# Redesigning a nanobody against an aminodeoxyfutalosine deaminase/imidazolonepropionase-like composite domain-containing protein

Target sequence: MRTIHAGTLLRTTPDAEPRPGQGVLVSGDRVEAVGPLDELTGAYPQVRVRHWAGTLGPALVHDGPLPAAPTPRERVHALFRLGVAAVPAARLTDPDLRAAALRSHVAVPATPAPRVLTVGVRADLAVFAPDGTCLATVVAGRLLHRTT

Starting nanobody, numbered sequentially rather than by an antibody scheme: QVQLVETGGGLVQPGGSLRLSCTASGFTFSDHGMRWVRQAPGKGLEWLSGIRSSDGSTTYADSVKGRFTISRDNAKNTLYLQMNSLQPDDTAVYFCAADAGDTGGVIGGLWGVRYWGQGTQVTVSS

Predicted structure:
Amino acid sequence: MRTIHAGTLLRTTPDAEPRPGQGVLVSGDRVEAVGPLDELTGAYPQVRVRHWAGTLGPALVHDGPLPAAPTPRERVHALFRLGVAAVPAARLTDPDLRAAALRSHVAVPATPAPRVLTVGVRADLAVFAPDGTCLATVVAGRLLHRTT
Amino acid sequence: QVQLVETGGGLVQPGGSLRLSCTASGFTFSDHGMRWVRQAPGKGLEWLSGIRSSDGSTTYADSVKGRFTISRDNAKNTLYLQMNSLQPDDTAVYFCAADAGDTGGVIGGLWGVRYWGQGTQVTVSS
């Protein structure tokens, strides 16, 4: 299944200049294309386009304090509400939380290095409104959090 | 090695004020946006404010706008949060965070955060 995600702006790395008019084509759990939205919609006219009123970019690698919640599953969802799709192994010392994170496809890298949004990577995306609200989180191509 | 160390937390009565400091080392402080984030007991993370290094521009979450003021002193590698009119709902651990680049005053939330402090406890109670 394919989906095009389009924010008001796109950043492919944390320090990249944000660019308007861009989209990200997700196919299954991978990024298939990144480029001008008009070119993507022209090339894939029957693919659904999701528009977001915010800055689209790679989902976060979170090396900070972990959110609290009553259950491990709720803690993982709290990460998605922050735009997080990866937590370094050193942070996931609670085995129940680690198991829940892995079941939801949260990545567990050895280091907190930021993700880069390029063709062929796992489709881990987040969208942030100007006020800091995480509007959407995509993990392995699936939309696991959105504001409604 | 990068360190962010928060100080200035403590117990304060409702309506009171505190000033938090965050001293940075191990990176070029003046190249990075900075943020304050808090975590109330049993709750998730709440982004509060950000400040850009290049032009000093600031952003605030609606929950603290008008009561909290972020500032920085690049010569001292120090980030500040002045907190006024504190209420019991402001009770939390307060974290200093540094961006990978200079985005703290432009985009709210946690996008771009690279480094985290250990936090300082603020308790607002009669």

Every structure and every change in binding described here was predicted, not measured.

## Thr103Gly, Gly108Lys and Gly109Ala

The Thr103Gly, Gly108Lys and Gly109Ala substitutions, all in the binder's CDR3 loop, were predicted to hurt binding. Ala109 settled against the target's Gly132, but Gly103 gave up light contact with target Arg11 and Pro14, and Lys108 only grazed target Asp131 despite their opposite charges. Replacing neighbouring glycines may also have strained the loop. The starting design remained the template, the best design so far and the basis for the next variant.

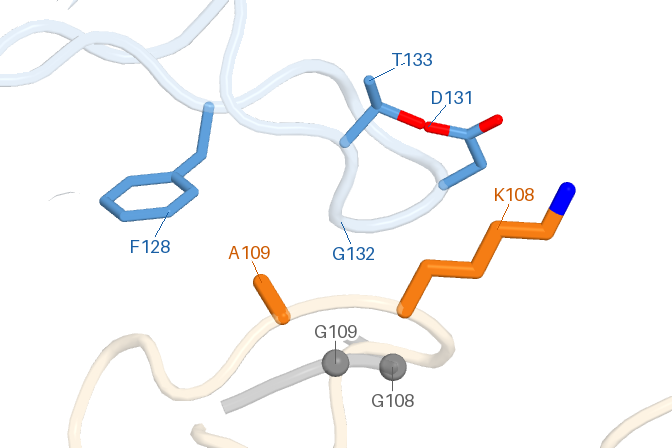
Gly108Lys and Gly109Ala near target Asp131 and Gly132, with the old binder laid onto the new pose, old side chains in gray, new ones in orange and target residues in blue. Here and below, any dashes link polar atoms that lie close in one sampled model; only those that persist from model to model count as bonds in the text.

## Gly109Ala, Leu110Tyr and Arg114Ser

Gly109Ala, Leu110Tyr and Arg114Ser yielded a binder expected to grip the target far less firmly than the template. In the template's CDR3, Leu110 had rested on Leu82 in a target helix, and Arg114 on target Pro114. The variant could not be placed reliably, so its contacts were unknown, but a bulky tyrosine may have fitted poorly where the leucines had met.

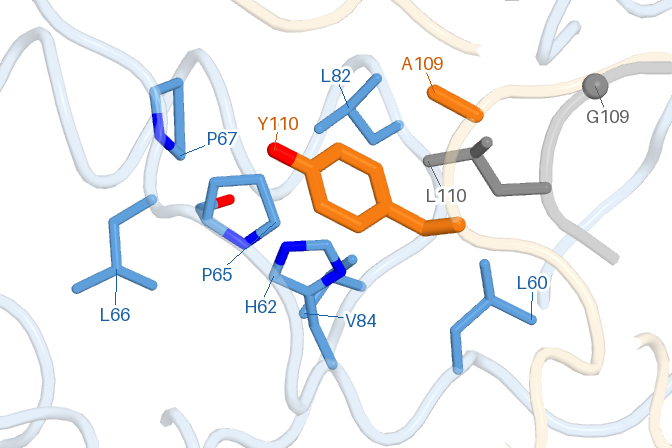
Leu110Tyr and Gly109Ala, with the variant laid onto the earlier design's pose and target Leu60, Leu82 and Val84 drawn.

## Phe29Ile, Ile107Leu and Gly108Asn

Relative to the template, Phe29Ile, Ile107Leu and Gly108Asn left predicted complex formation about the same. Asn108 made a hydrogen bond to the backbone of target Asp131, while Leu107 lost the isoleucine's packing against target Arg11, so gain and loss may have cancelled. Position 29, in CDR1, had no lasting contact either way. The template was kept.

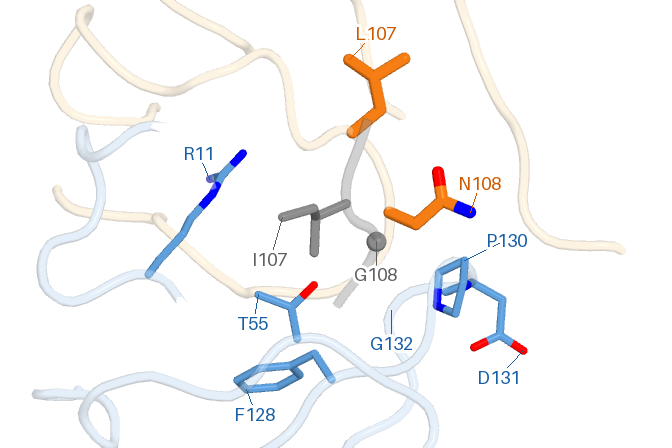
Gly108Asn and Ile107Leu with target Arg11 and Asp131.

## Thr103Arg, Val106Ile and Trp111Tyr

Together, Thr103Arg, Val106Ile and Trp111Tyr seemed to help modelled binding. In CDR3, Trp111 had lain against the target's Arg11, Pro14, Leu60 and Phe128. The smaller tyrosine still packed against the strand residues Arg11 and Phe128, and added a hydrogen bond to Arg11. Arg103 only brushed target Asp15, and Ile106 skimmed the target from Phe128 to Gly132.

An aromatic ring with a polar tip plausibly suited this partly polar patch, although the tyrosine was not tested alone. This variant became the template.

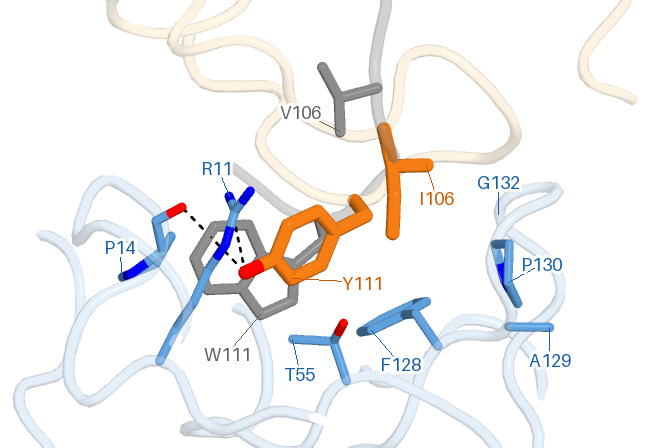
Trp111Tyr and Val106Ile with target Arg11, Pro14 and Phe128.

## Asp99Ser, Ala100Pro and Asp102Gly

Asp99Ser, Ala100Pro and Asp102Gly gave a binder predicted to hold the target more firmly than the template did. The contacts did not explain why: CDR3 positions 99 and 102 had no stable partner before or after, and Pro100 grazed target Asp15 just as alanine had. Proline may have steadied the loop, or shedding negative charge may have eased the approach to Asp15. All three substitutions were carried forward.

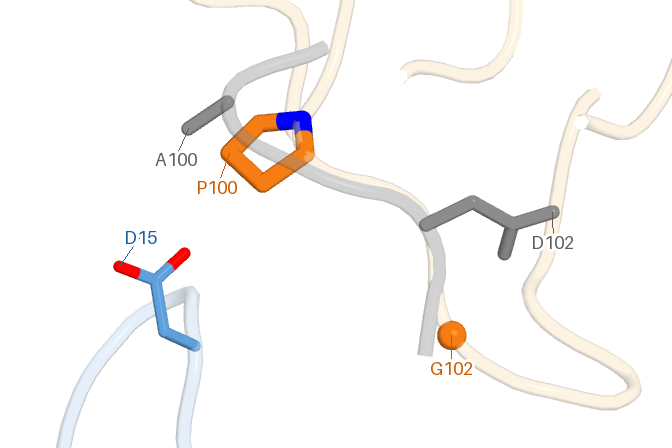
Ala100Pro and Asp102Gly with target Asp15.

## Pro100Glu, Tyr111Phe and Arg114Lys

Compared with the template, Pro100Glu, Tyr111Phe and Arg114Lys were computed to strongly disfavor complex formation. No trustworthy binding arrangement emerged. Phenylalanine lacked the hydroxyl with which Tyr111 had presumably bonded to target Arg11, and Glu100 put a negative charge at a position that had sat near target Asp15. Either could have contributed, as could replacing the arginine that had leaned on target Pro114.

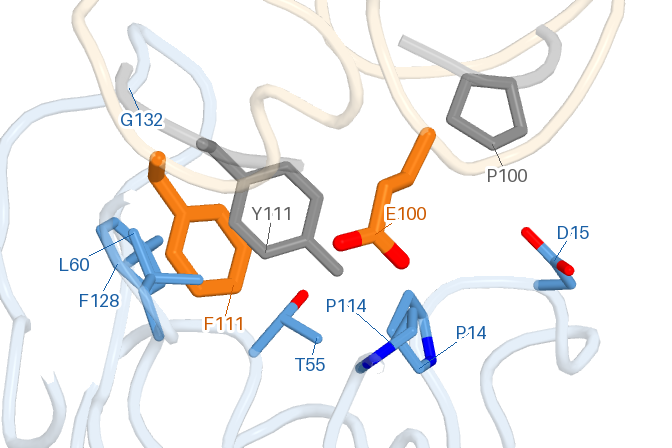
Tyr111Phe and Pro100Glu near target Asp15 and Phe128, with the variant laid onto the earlier design's pose.

## Ile106Leu, Gly108Glu and Leu110Asn

The combination of Ile106Leu, Gly108Glu and Leu110Asn was predicted to hurt badly. The modelled complex was too uncertain to read, leaving only the old contacts as clues. Polar Asn110 was probably a poor partner for the target's hydrophobic Leu82, and Glu108 may have been repelled by target Asp131. Ile106 had made only glancing contact.

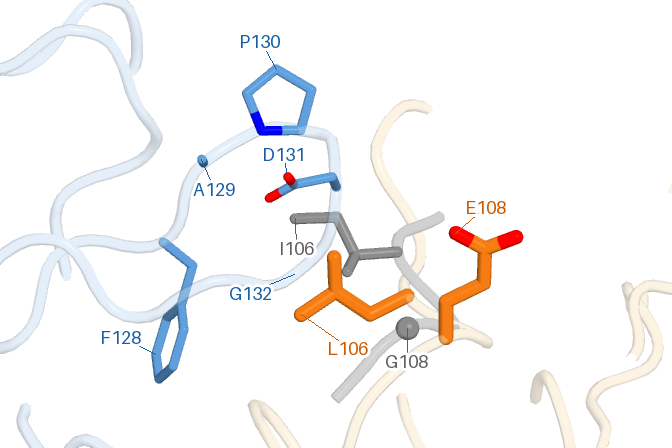
Ile106Leu and Gly108Glu with the target stretch from Phe128 to Gly132.

## Pro100His, Ile106Met and Tyr111Leu

Pro100His, Ile106Met and Tyr111Leu produced a binder with a far weaker predicted grip than the template's. It found no dependable position on the target. Leucine could offer neither the flat ring nor the hydroxyl that Tyr111 had brought to target Arg11 and Phe128. That was a likely cost, though losing Pro100 might also have loosened the loop.

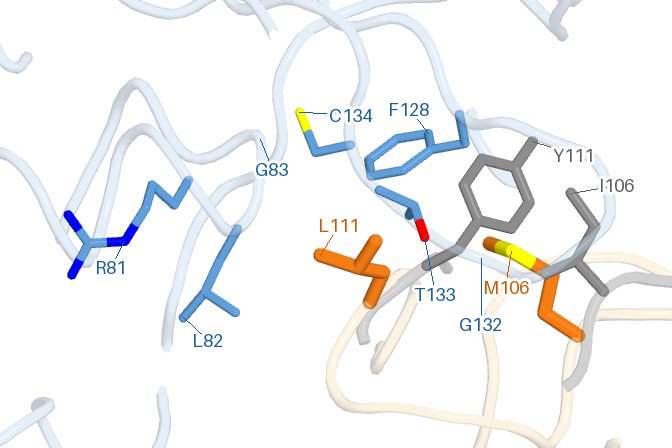
Tyr111Leu and Ile106Met with target Leu82, Phe128 and Gly132.

## Ser57Thr, Gly109Ala and Tyr111Trp

Relative to the template, Ser57Thr, Gly109Ala and Tyr111Trp made predicted complex formation much less favorable. Trp111 still lay against target Arg11 and Phe128 and reached Gly132, but the hydrogen bond to Arg11 was gone. Ala109 also pressed on target Gly132, while position 57, in CDR2, stayed out of the interface. The extra packing apparently could not make up for losing the tyrosine, the flexible glycine or both.

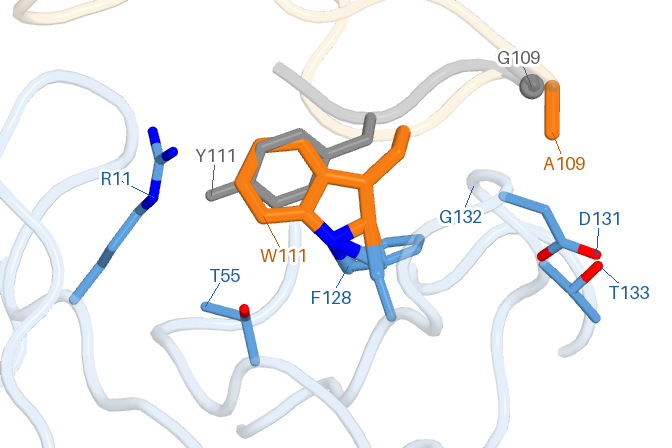
Tyr111Trp and Gly109Ala with target Arg11, Phe128 and Gly132.

## Pro100Ala, Tyr111Trp and Arg114Ala

The Pro100Ala, Tyr111Trp and Arg114Ala substitutions seemed to do severe harm to computed binding. With no reliable structure for the complex, the cause remained open. The variant gave up both the tyrosine that had bonded to target Arg11 and the long side chain that had reached target Pro114, along with any stiffening from its own Pro100.

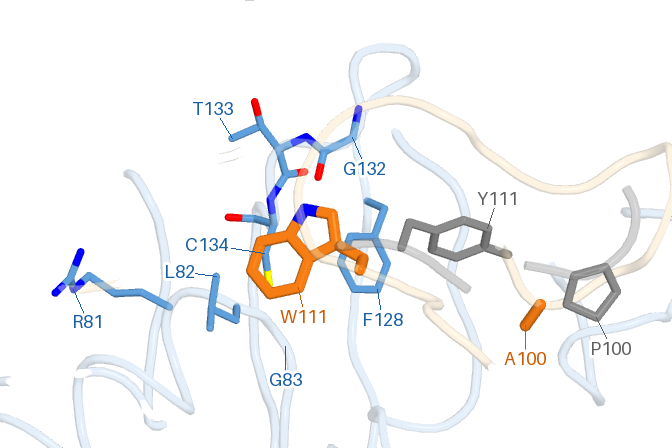
Tyr111Trp and Pro100Ala, with the variant laid onto the earlier design's pose and target Leu82 and Phe128 drawn.

## Phe29Ile, Leu110Ile and Tyr111Trp

Phe29Ile, Leu110Ile and Tyr111Trp yielded a binder expected to hold on far less tightly than the template. Ile110 kept contact with target Leu82 and Ile29 had no partner, but the binder shifted. Trp111 left target Arg11, bonded to the backbone of target Arg81 and lay against the target's Leu82, Phe128 and Gly132 to Cys134.

Pro100 and Ile106 gained packing on target Pro14 and Gly132, respectively, yet framework Lys43 lost its backbone hydrogen bond with target Ala68. The new loop contacts may have come at the expense of the framework's fit.

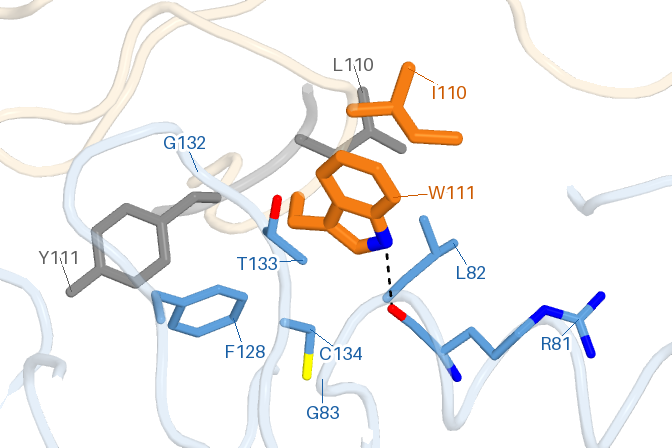
Tyr111Trp and Leu110Ile near target Arg81, Leu82 and Phe128, with the old binder laid onto the new pose.

## Phe29Val, Gly112Phe and Arg114Lys

Against the template, Phe29Val, Gly112Phe and Arg114Lys were predicted to favor complex formation. Where Gly112 in CDR3 had merely brushed target Leu60, phenylalanine packed against the target's loop residues Pro14, Asp15 and Pro114. Lys114 did not keep the arginine's contact with that last proline, and Val29 made no lasting contact. Tyr111 gained packing on target Leu60 but lost its hydrogen bond to Arg11, suggesting that this particular bond was dispensable.

Aromatic rings sit well against prolines, making Phe112 a plausible but unproven source of the gain. This variant became the template.

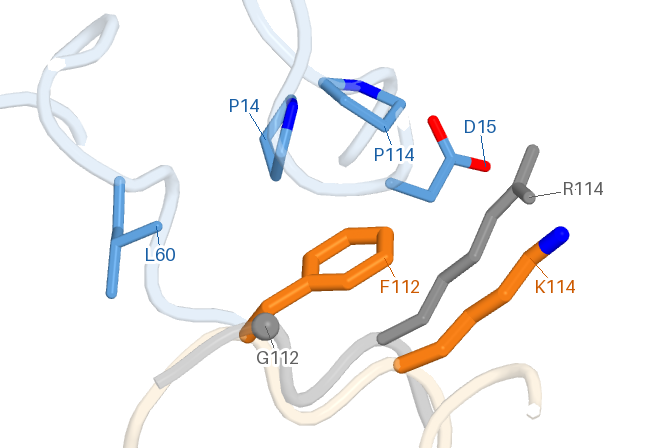
Gly112Phe and Arg114Lys with target Pro14, Asp15, Leu60 and Pro114.

## Ile106Leu, Gly108Tyr and Phe112Tyr

Ile106Leu, Gly108Tyr and Phe112Tyr hurt predicted binding greatly. The binder moved, with Tyr112 leaving the target's prolines for Phe128. Leu106 met target Asp131, and Tyr108 found no stable partner. Tyr111 picked up target Gly132 but lost its packing on target Pro14 and the hydrogen bond it had made to that residue's backbone in the template. Framework Lys43 again parted from target Ala68. The added hydroxyl at 112 or the bulk at 108 may have forced the move.

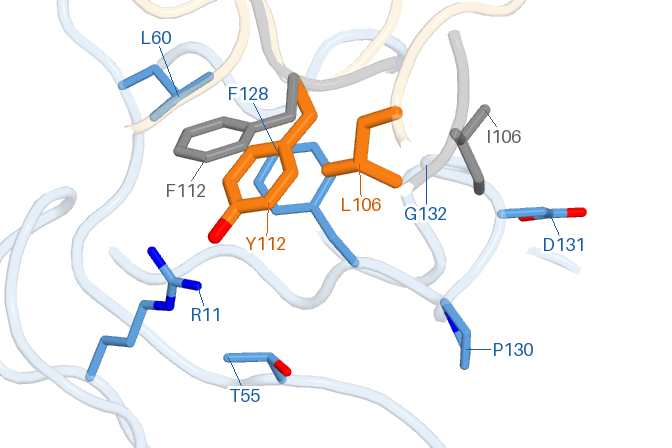
Phe112Tyr and Ile106Leu near target Phe128 and Asp131, with the old binder laid onto the new pose.

## Ile106Val, Tyr111Trp and Phe112Gly

Ile106Val, Tyr111Trp and Phe112Gly, all returns to starting residues, gave a binder modelled to grip far less firmly than the template. Gly112 lost the packing on target Pro14, Asp15 and Pro114. Trp111 retained target Arg11 and Phe128 but not Leu60 or Pro14, and Val106 lost even the isoleucine's faint contacts. This fitted the idea that Tyr111 and Phe112 had anchored the loop together.

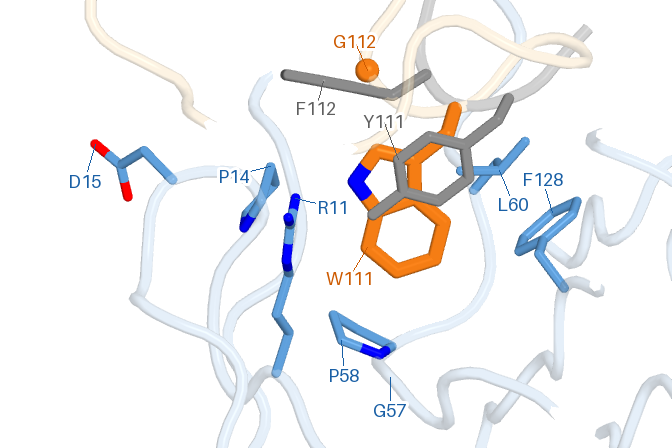
Tyr111Trp and Phe112Gly with target Arg11, Pro14, Leu60 and Phe128.

## Gly109Thr, Leu110Thr and Tyr111Ile

Relative to the template, Gly109Thr, Leu110Thr and Tyr111Ile were expected to disfavor complex formation sharply. No convincing placement was found. Thr110 offered less hydrophobic surface for target Leu82, and Ile111 had no ring or hydroxyl for the patch around target Pro14. Consecutive beta-branched residues, whose side chains fork close to the backbone, may also have distorted CDR3. The template stood.

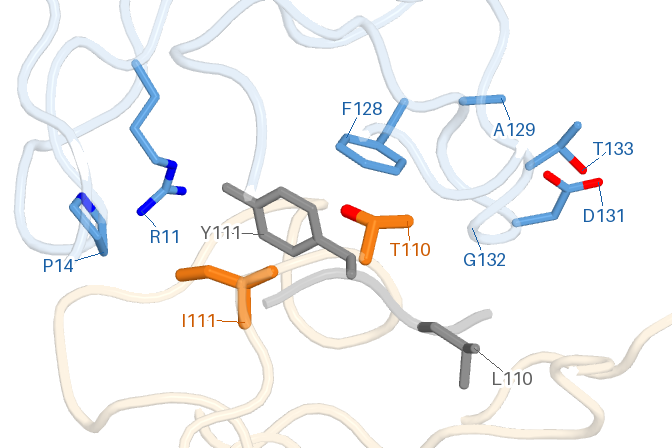
Tyr111Ile and Leu110Thr with target Arg11, Pro14 and Phe128.

## The resulting design

The best design was the variant that added Phe29Val, Gly112Phe and Arg114Lys to the inherited Asp99Ser, Ala100Pro, Asp102Gly, Thr103Arg, Val106Ile and Trp111Tyr. It was predicted to bind far better than the starting nanobody, with a confidently modelled interface.

Final sequence: QVQLVETGGGLVQPGGSLRLSCTASGFTVSDHGMRWVRQAPGKGLEWLSGIRSSDGSTTYADSVKGRFTISRDNAKNTLYLQMNSLQPDDTAVYFCAASPGGRGGIIGGLYFVKYWGQGTQVTVSS

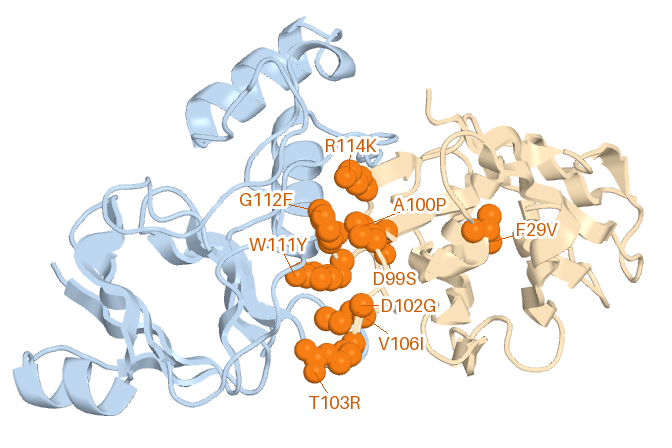
The whole final complex, with the target in pale blue, the binder in pale orange and side chains that differ from the start as orange spheres.

## What this target wanted from a binder

The predictions favored a compact anchor in CDR3: leucine at 110 against target Leu82, tyrosine at 111 against target Arg11, Pro14, Leu60 and Phe128 with a hydrogen bond to Pro14's backbone, and phenylalanine at 112 against target Pro14, Asp15 and Pro114.

They also favored preserving the framework's hold on the target loop from His62 to Ala68. The binder's hydrophobic Leu45, Phe95 and Trp116 gathered around target Pro65, while its Gln39 and Lys43 bonded to the backbones of target Leu66 and Ala68, respectively.

Because substitutions always came in groups, what to avoid was less certain. Still, predicted binding fell steeply in every variant that replaced the binder's Leu110, Tyr111 or Phe112, even with a close relative, and it fell whenever Gly109 acquired a side chain. The predictions also went against variants that gained loop contacts while shifting the binder and breaking Lys43's backbone bond.